Interviewer: A helix-borne glutamate on our target, a helix-turn-helix domain-containing protein from Enterobacterales, meets three consecutive residues of a nanobody's CDR3 loop.

The target sequence is: MNISEQVVSGIICWIDNNLDKNLTGNSVAARAGYSLRYFQGVFYKQTGVTLARYIRQRRMEMAARALTETKLPLAHICLQYGYPSPQAFIRAFSQAFHCTPGKYRKERTFPGVS

The starting nanobody is: QWQLVESGGGLVQAGGSLRLSCTASGFLFPVWSIGWYRQTAGNEREWVAFISRDGSTDYADSVKGRFTISRDNAKNTVYLQMNSLKPEDTAVYYCAATTLKSPYPPERFYPYWGQGTPVTVSS

Here is the predicted structure of the unmutated complex.
């Protein structure tokens, strides 16, 4: 594994452990030791997805897990994972999972099974 | 540049076995999770199995106990061992890649898909 692959792998691990924090492109790139523009290019070349898309997808996944693993209100989960409002969260969740957050929680199913 | 290629499909008698492979190129493969989906004509793709980038696995109820998913990061390959095959397992099987860690994320989170490998199980 070359140095760029090692850096990207380390940053993915760090992002995954900090999804409930303020993650900006600049803060992530600074953690990696690169300029934002350079790091975005390296990240995409190594992973096939943009940094922003990676973070958004992982936050949606963590929100889905919070729905099934906790009793936290939707508003709490929404704020925890950086959605601007419960309505925006519900819309994004429903588009991604083809059911509402409330239905998802009630049925306690993983995405893509039901 | 980034590609997934399925292989190993074919015609098999009911009760038989097949091993499907999904080989990735152009990816930093250890950061990707792989899902298998299958599709019959006129129907939506049905989730079959998932292997997370951390090695954990999950299966649809219809295949539990009969199918086993595994990965070999050194070969950039995921395998789906399909045993005790039934006619209802007849489908085109697709592999897909995602950076999610959950057991099986929804298919719209998969930016890369293979072209599919047909499996026919005759009675």
């Amino acid at each position: 594994m070359n140095i760029s692959e090692q850096v990207v792998s380390g940053i993915i691990c760090w992002i995954d452990n900090n999804l409930d924090k303020n993650l900006t492109g600049n803060s992530v790139a600074a953690r990696a030791g690169y300029s934002l523009r350079y790091f975005q290019g390296v990240f995409y070349k190594q992973t096939g997805v943009t940094l922003a898309r990676y973070i958004r997808q992982r936050r949606m996944e963590m929100a889905a897990r919070a729905l099934t693993e906790t009793k936290l209100p939707l508003a709490h989960i929404c704020l925890q994972y950086g959605y601007p409002s419960p309505q925006a969260f519900i819309r994004a969740f429903s588009q991604a999972f083809h059911c509402t957050p409330g239905k998802y929680r009630k049925e306690r199913t993983f995405p893509g099974v039901s | 540049q980034w590609q997934l290629v399925e292989s190993g499909g074919g015609l098999v008698q009911a009760g038989g076995s097949l091993r499907l492979s999904c080989t990735a190129s152009g990816f930093l493969f250890p950061v990707w999770s792989i899902g298998w989906y299958r599709q019959t004509a006129g129907n939506e793709r049905e989730w079959v199995a998932f292997i997370s980038r951390d090695g954990s696995t999950d299966y649809a109820d219809s295949v539990k106990g009969r199918f086993t998913i595994s990965r070999d990061n050194a070969k950039n390959t995921v395998y789906l061992q399909m045993n005790s095959l039934k006619p209802e397992d007849t489908a085109v099987y697709y592999c897909a890649a995602t950076t999610l860690k959950s057991p099986y994320p929804p298919e719209r989170f998969y930016p890369y898909w293979g072209q599919g490998t047909p499996v026919t199980v005759s009675s």

How should we read the comparisons?

Designer: Every structure and binding effect here is computed, and would take experiments to confirm. Mutations are always in the binder, which is numbered sequentially rather than by an antibody scheme.

Interviewer: Does asparagine in place of Gly26, with histidine in place of Tyr112, give the target a stronger partner?

Designer: No, a predicted equivalent. In CDR1, position 26 gives up only a glancing contact with target Lys45. In CDR3, histidine still rests against target Gly48 but loses tyrosine's hydrogen bond to its backbone. The start remains our working design.

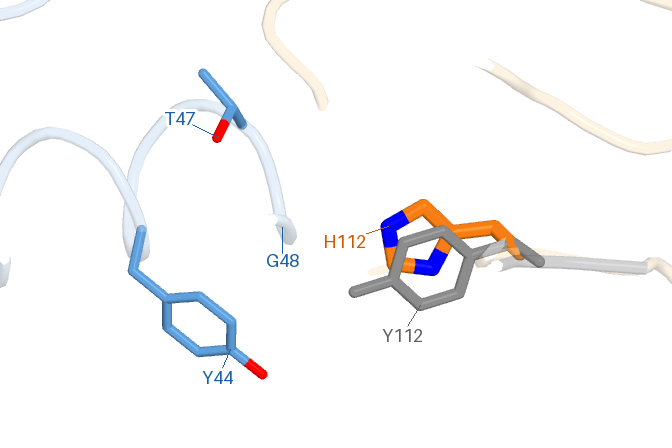
Histidine (orange) in place of Tyr112 (gray), with target Tyr44, Thr47 and Gly48 in blue. Throughout, dashed lines are the polar contacts of just the one model drawn; some don't hold up in repeat predictions, and the text doesn't count them.

Interviewer: With isoleucine in place of Leu28, how does the binder compare?

Designer: It is predicted to bind worse. This CDR1 leucine touches target Glu5 and forms a backbone-to-backbone hydrogen bond with Gln46. Isoleucine branches nearer the backbone and may disturb that arrangement, though its placement is uncertain.

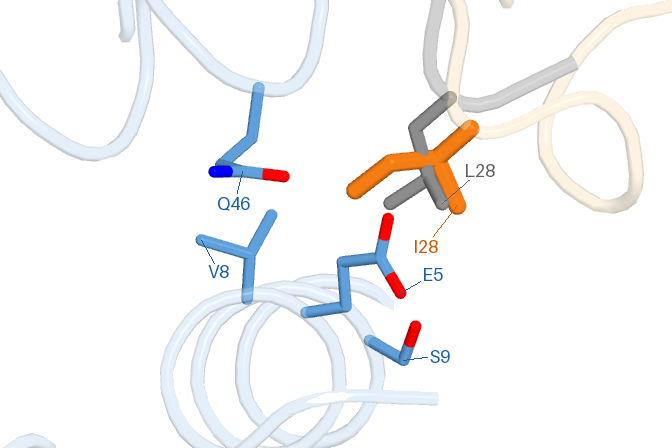
Isoleucine in place of Leu28, with target Glu5, Val8, Ser9 and Gln46.

Interviewer: Tell me whether aspartate in place of Lys101, with glutamate in place of Phe109, affects binding.

Designer: It seems to: predicted binding weakens. In CDR3, Lys101 lies near the target's like-charged Arg58, while Phe109 nestles against Gln57, Met60, Ala96 and Phe97. A charge on that largely nonpolar patch may be costly, but there is no reliable structure, and neither mutation can be blamed alone.

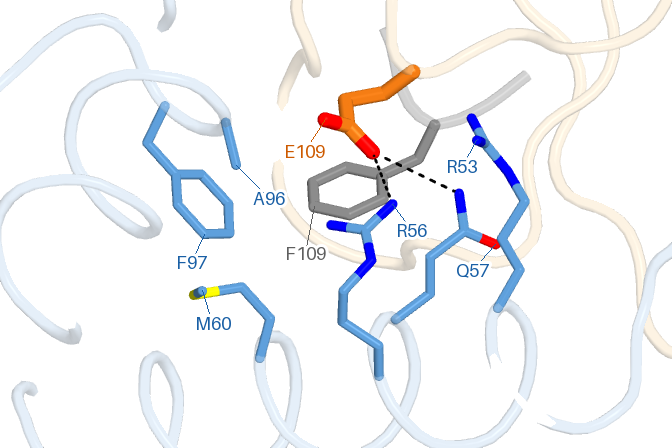
Glutamate in place of Phe109, with target Gln57, Met60, Ala96 and Phe97.

Interviewer: Is the design with phenylalanine in place of Arg53 a poorer binder?

Designer: Yes, poorer in the prediction. This CDR2 arginine forms a salt bridge with target Asp16 and a hydrogen bond with Tyr54. The new arrangement is unclear, but phenylalanine's ring can supply neither, which probably explains the loss.

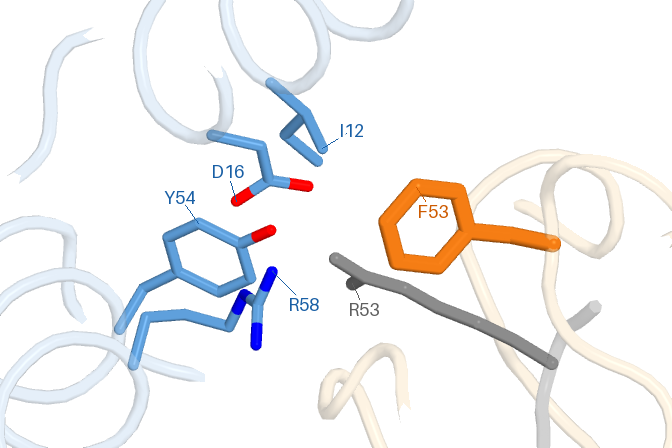
Phenylalanine in place of Arg53, with target Asp16, Tyr54 and Arg58.

Interviewer: Could isoleucine in place of Val31 make a stronger partner?

Designer: It is modelled as an equivalent one. The larger CDR1 side chain keeps its contact with target Ile12 and also reaches Thr47, without evident benefit. Valine stays.

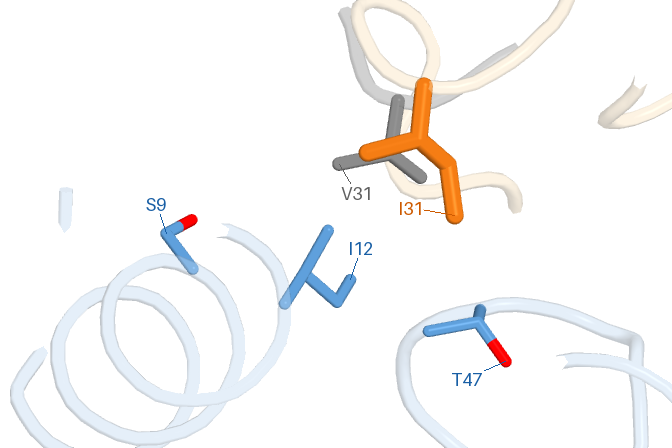
Isoleucine in place of Val31, with target Ser9, Ile12 and Thr47.

Interviewer: How does threonine in place of Ser102 compare with the working design?

Designer: It is expected to bind comparably. Both residues carry a hydroxyl, and both hydrogen-bond from CDR3 to that helix-borne glutamate, target Glu61, through backbone and side chain. We still keep the starting sequence.

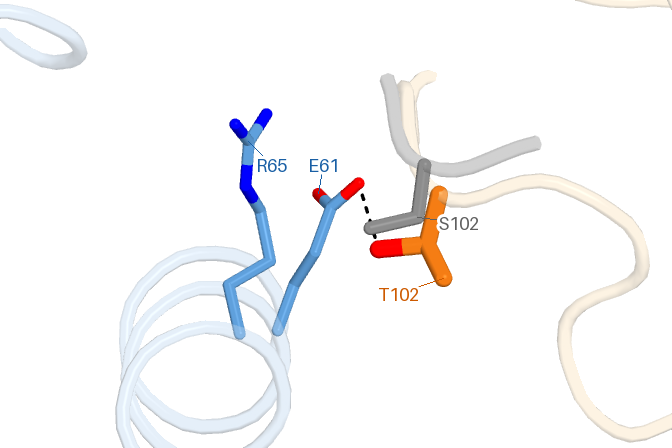
Threonine in place of Ser102, with target Glu61 and Arg65.

Interviewer: Does leucine in place of Thr99 affect binding?

Designer: It seems to: predicted binding improves greatly. Threonine at this CDR3 position touches only target Tyr54, whereas leucine also reaches Thr47 and Val49. Filling that space with a longer nonpolar side chain apparently outweighs the hydrogen bonds lost by binder Leu28 and Trp32. Leu99 joins the working design.

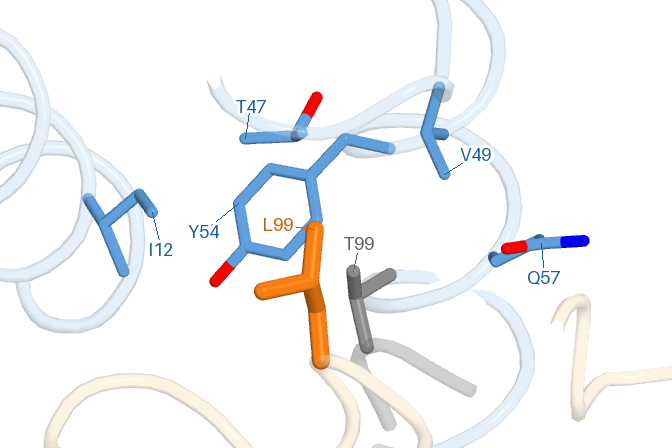
Leucine in place of Thr99, with target Thr47, Val49 and Tyr54.

Interviewer: Does arginine in place of Phe109 make a poorer binder?

Designer: Yes, a far poorer one by prediction. The ring lies against target Gln57 and Ala96, but arginine only grazes Ala96 and Phe97, and the binder shifts position. This patch seems ill suited to a charge.

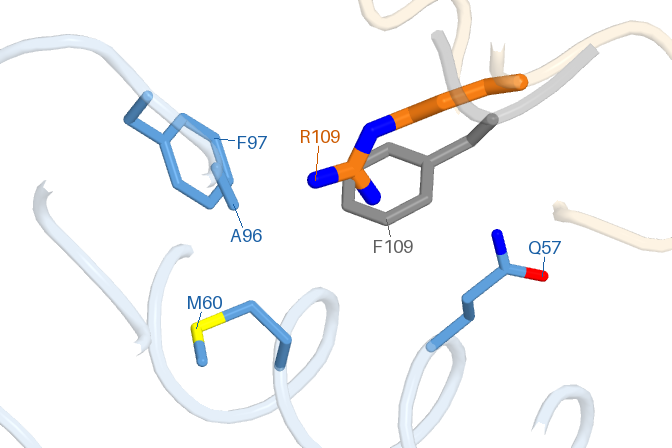
Arginine in place of Phe109, with target Gln57, Met60, Ala96 and Phe97.

Interviewer: Does isoleucine in place of Pro105 give the target a stronger partner?

Designer: Yes, a stronger one as modelled. The CDR3 proline makes no consistent target contact, while isoleucine leans on target Glu61. Added packing may be the reason, or release from proline's backbone constraint. Ile105 is carried forward with Leu99.

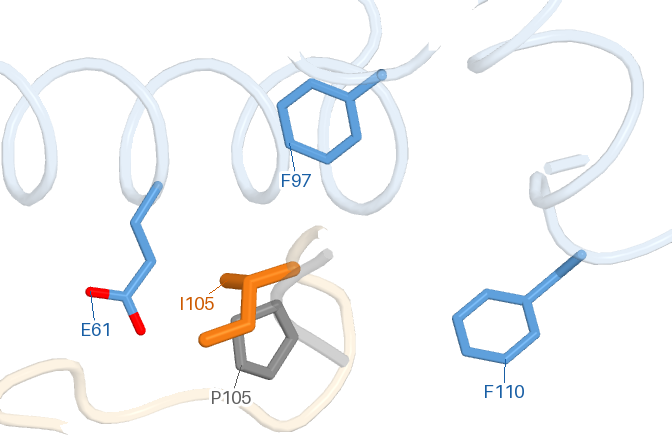
Isoleucine in place of Pro105, with target Glu61, Phe97 and Phe110.

Interviewer: With aspartate in place of Arg108, how does binding compare?

Designer: It is predicted to be comparable. This CDR3 arginine touches target Ala96 and hydrogen-bonds to the backbone of Gln95. Aspartate instead bonds through its own backbone to the target's Arg53. Either charge seems acceptable, and the working design is unchanged.

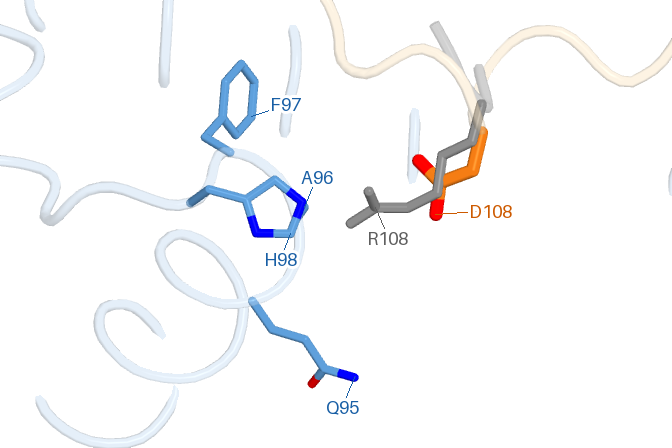
Aspartate in place of Arg108, with target Gln95, Ala96, Phe97 and His98.

Interviewer: Tell me whether valine in place of Leu99 affects binding.

Designer: It seems to: computed binding weakens sharply. Valine keeps target Tyr54 but loses Thr47 and Val49, leaving the same contact as the similarly shaped threonine. That suggests the position needs reach as well as nonpolar character.

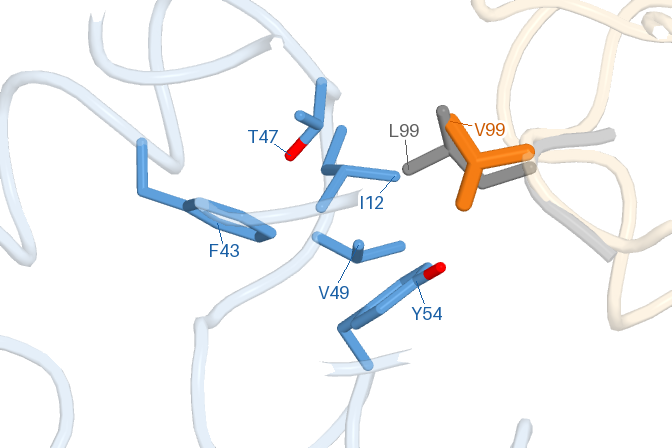
Valine in place of Leu99, with target Thr47, Val49 and Tyr54.

Interviewer: Is the design with asparagine in place of Phe109 a poorer binder?

Designer: Yes, it is predicted to be much poorer. No dependable structure emerges, but a small polar amide is unlikely to replace the ring's packing against target Gln57, Met60 and Ala96.

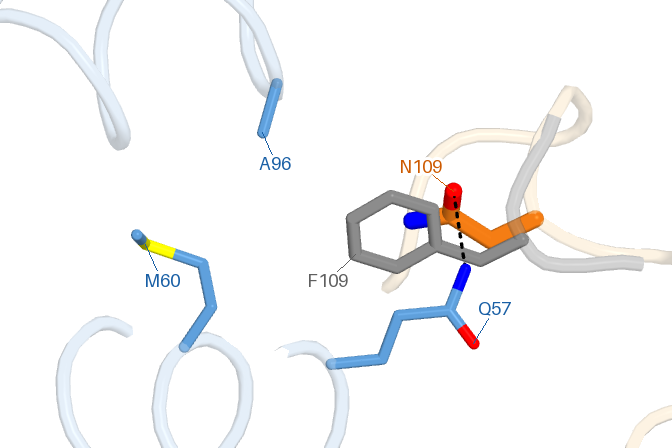
Asparagine in place of Phe109, with target Gln57, Met60 and Ala96.

Interviewer: Does tryptophan in place of Arg108, with methionine in place of Phe109, make a stronger partner?

Designer: No, an equivalent one in the prediction. Tryptophan rests on target Ala96 and hydrogen-bonds to its backbone rather than Gln95's, while methionine keeps only the Gln57 contact. Nonpolar methionine may be a passable substitute, or tryptophan may compensate for it. Neither is kept.

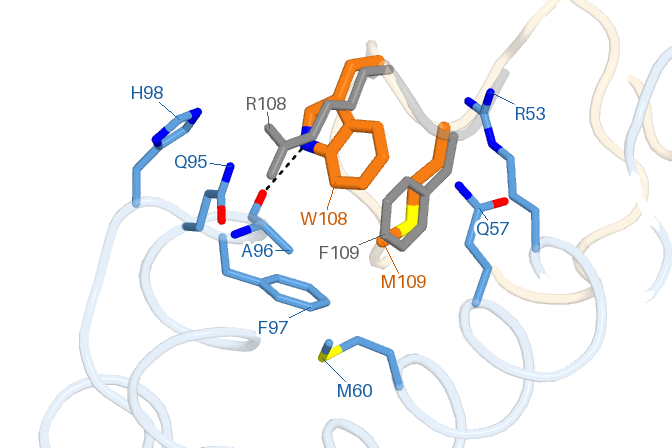
Tryptophan in place of Arg108 and methionine in place of Phe109, with target Gln57, Met60, Gln95 and Ala96.

Interviewer: How does proline in place of Ser102 compare?

Designer: It is expected to bind far worse. Proline still touches target Glu61, but the backbone hydrogen bond disappears. Proline has no amide hydrogen to donate, whereas serine and threonine do, so that bond probably matters.

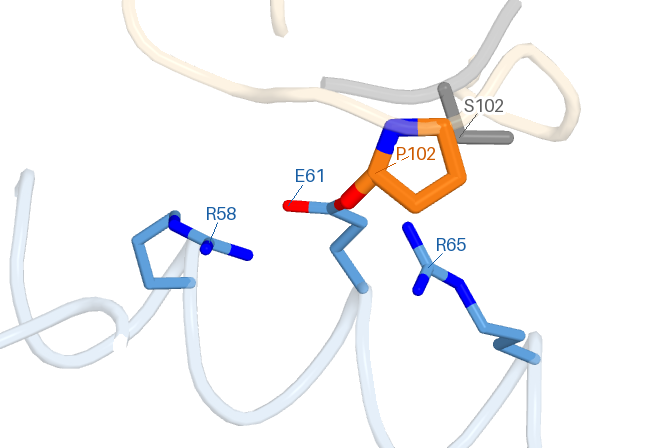
Proline in place of Ser102, with target Arg58, Glu61 and Arg65.

Interviewer: Does tryptophan in place of Tyr104 affect binding?

Designer: It doesn't appear to in the prediction. The CDR3 tyrosine only skims the target, while tryptophan contacts target Glu61, Ala64, Arg65 and Phe97, and binder Leu100 loses touch with Glu61. The contacts don't explain why the broader footprint brings no gain. Tyrosine stays.

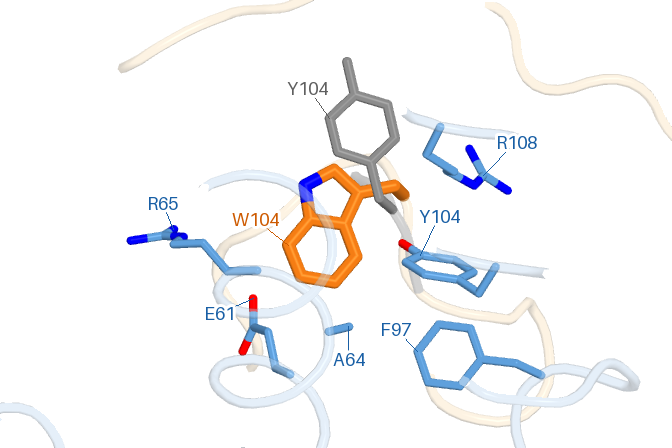
Tryptophan in place of binder Tyr104, with target Glu61, Ala64, Arg65 and Phe97.

Interviewer: Does alanine in place of Leu100 make a poorer binder?

Designer: Yes, poorer as modelled. This CDR3 leucine lies along target Gln57, Arg58 and Glu61, and alanine scarcely reaches the last two. Those polar residues have carbon-rich stems, which probably give leucine a useful packing surface.

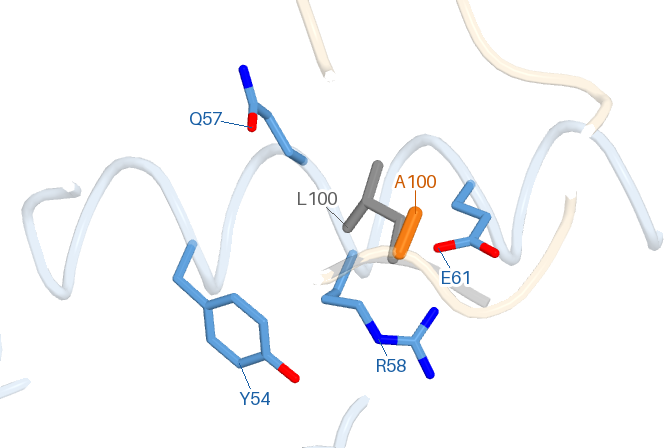
Alanine in place of Leu100, with target Gln57, Arg58 and Glu61.

Interviewer: Does phenylalanine in place of Leu100 make a stronger partner?

Designer: No, a far weaker one by prediction. The rigid ring may not fit where leucine meets those same three residues, though without a trustworthy structure that remains an inference.

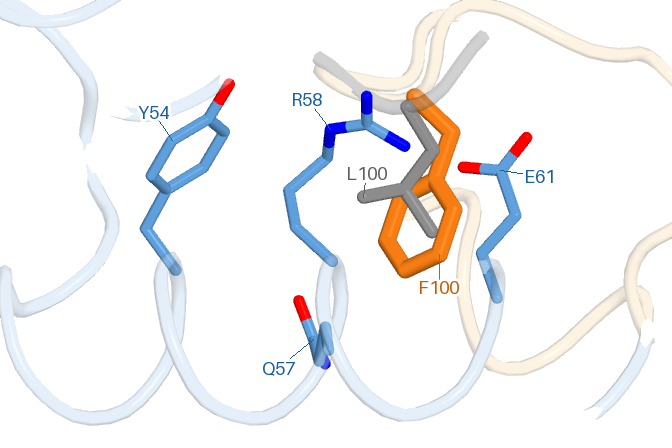
Phenylalanine in place of Leu100, with target Gln57, Arg58 and Glu61.

Interviewer: With leucine in place of Pro106, how does the binder compare?

Designer: It is predicted to bind much worse. Proline sits against target Ala96 and Phe97, and leucine trades Phe97 for His98. Proline's compact ring may both suit that aromatic neighbour and hold CDR3 in shape.

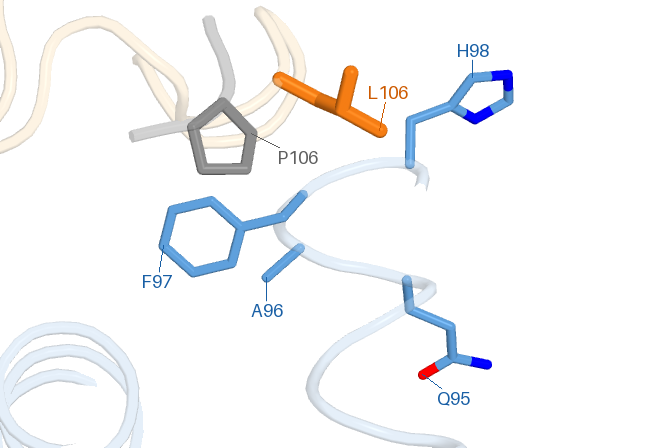
Leucine in place of Pro106, with target Ala96, Phe97 and His98.

Interviewer: Tell me whether histidine in place of Trp32, with aspartate in place of Arg108, affects binding.

Designer: It seems to: predicted binding improves. In CDR1, histidine keeps tryptophan's contact with target Thr47 and adds a hydrogen bond to its backbone. Aspartate loses the bond to target Gln95 and makes little contact, while binder Leu28 regains its backbone bond with target Gln46. Since aspartate alone changes little, the gain may come from histidine or from the pairing. Both are kept.

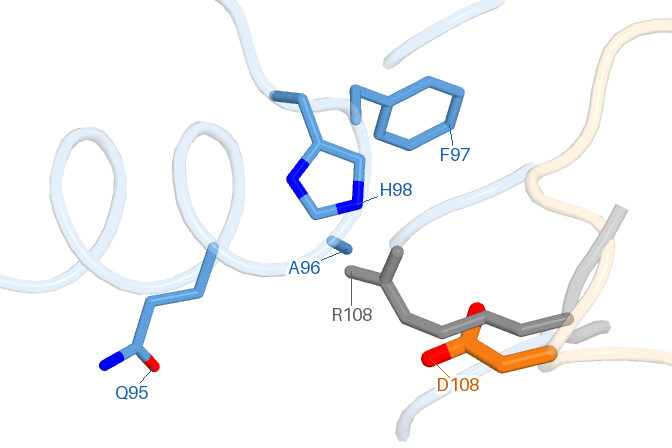
Aspartate in place of Arg108, with target Gln95, Ala96, Phe97 and His98.

Interviewer: Which design ranks highest overall?

Designer: The one carrying His32, Leu99, Ile105 and Asp108, which has a confidently modelled interface and is predicted to bind far better than the start.

Its sequence is: QWQLVESGGGLVQAGGSLRLSCTASGFLFPVHSIGWYRQTAGNEREWVAFISRDGSTDYADSVKGRFTISRDNAKNTVYLQMNSLKPEDTAVYYCAATLLKSPYIPEDFYPYWGQGTPVTVSS

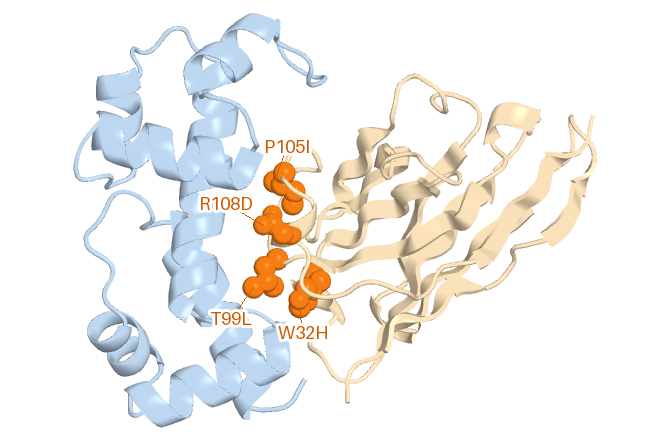
The whole final complex, with the target pale blue, the binder pale orange and side chains that differ from the start as orange spheres.

Interviewer: So what does this target want from a binder?

Designer: The predictions favor well-fitted nonpolar side chains in CDR3. In the final design, Leu99 reaches target Ile12, Phe43, Thr47 and Tyr54, while Leu100 and Ile105 meet target Glu61. Pro106 and Phe109 cover the patch around target Ala96.

They also favor specific polar contacts: binder Arg53 paired with target Asp16, and serine or threonine at 102 offering a backbone hydrogen bond to target Glu61. In CDR1, they prefer Leu28 beside target Gln46 and, at least alongside Asp108, His32 beside target Thr47.

Binder positions 31, 104 and 108 appear more tolerant. For predicted binding, the things to avoid are short side chains at 99, much smaller or bulkier ones at 100, charged or small polar ones at 109, proline at 102, isoleucine at 28, leucine at 106, and losing the salt bridge at 53.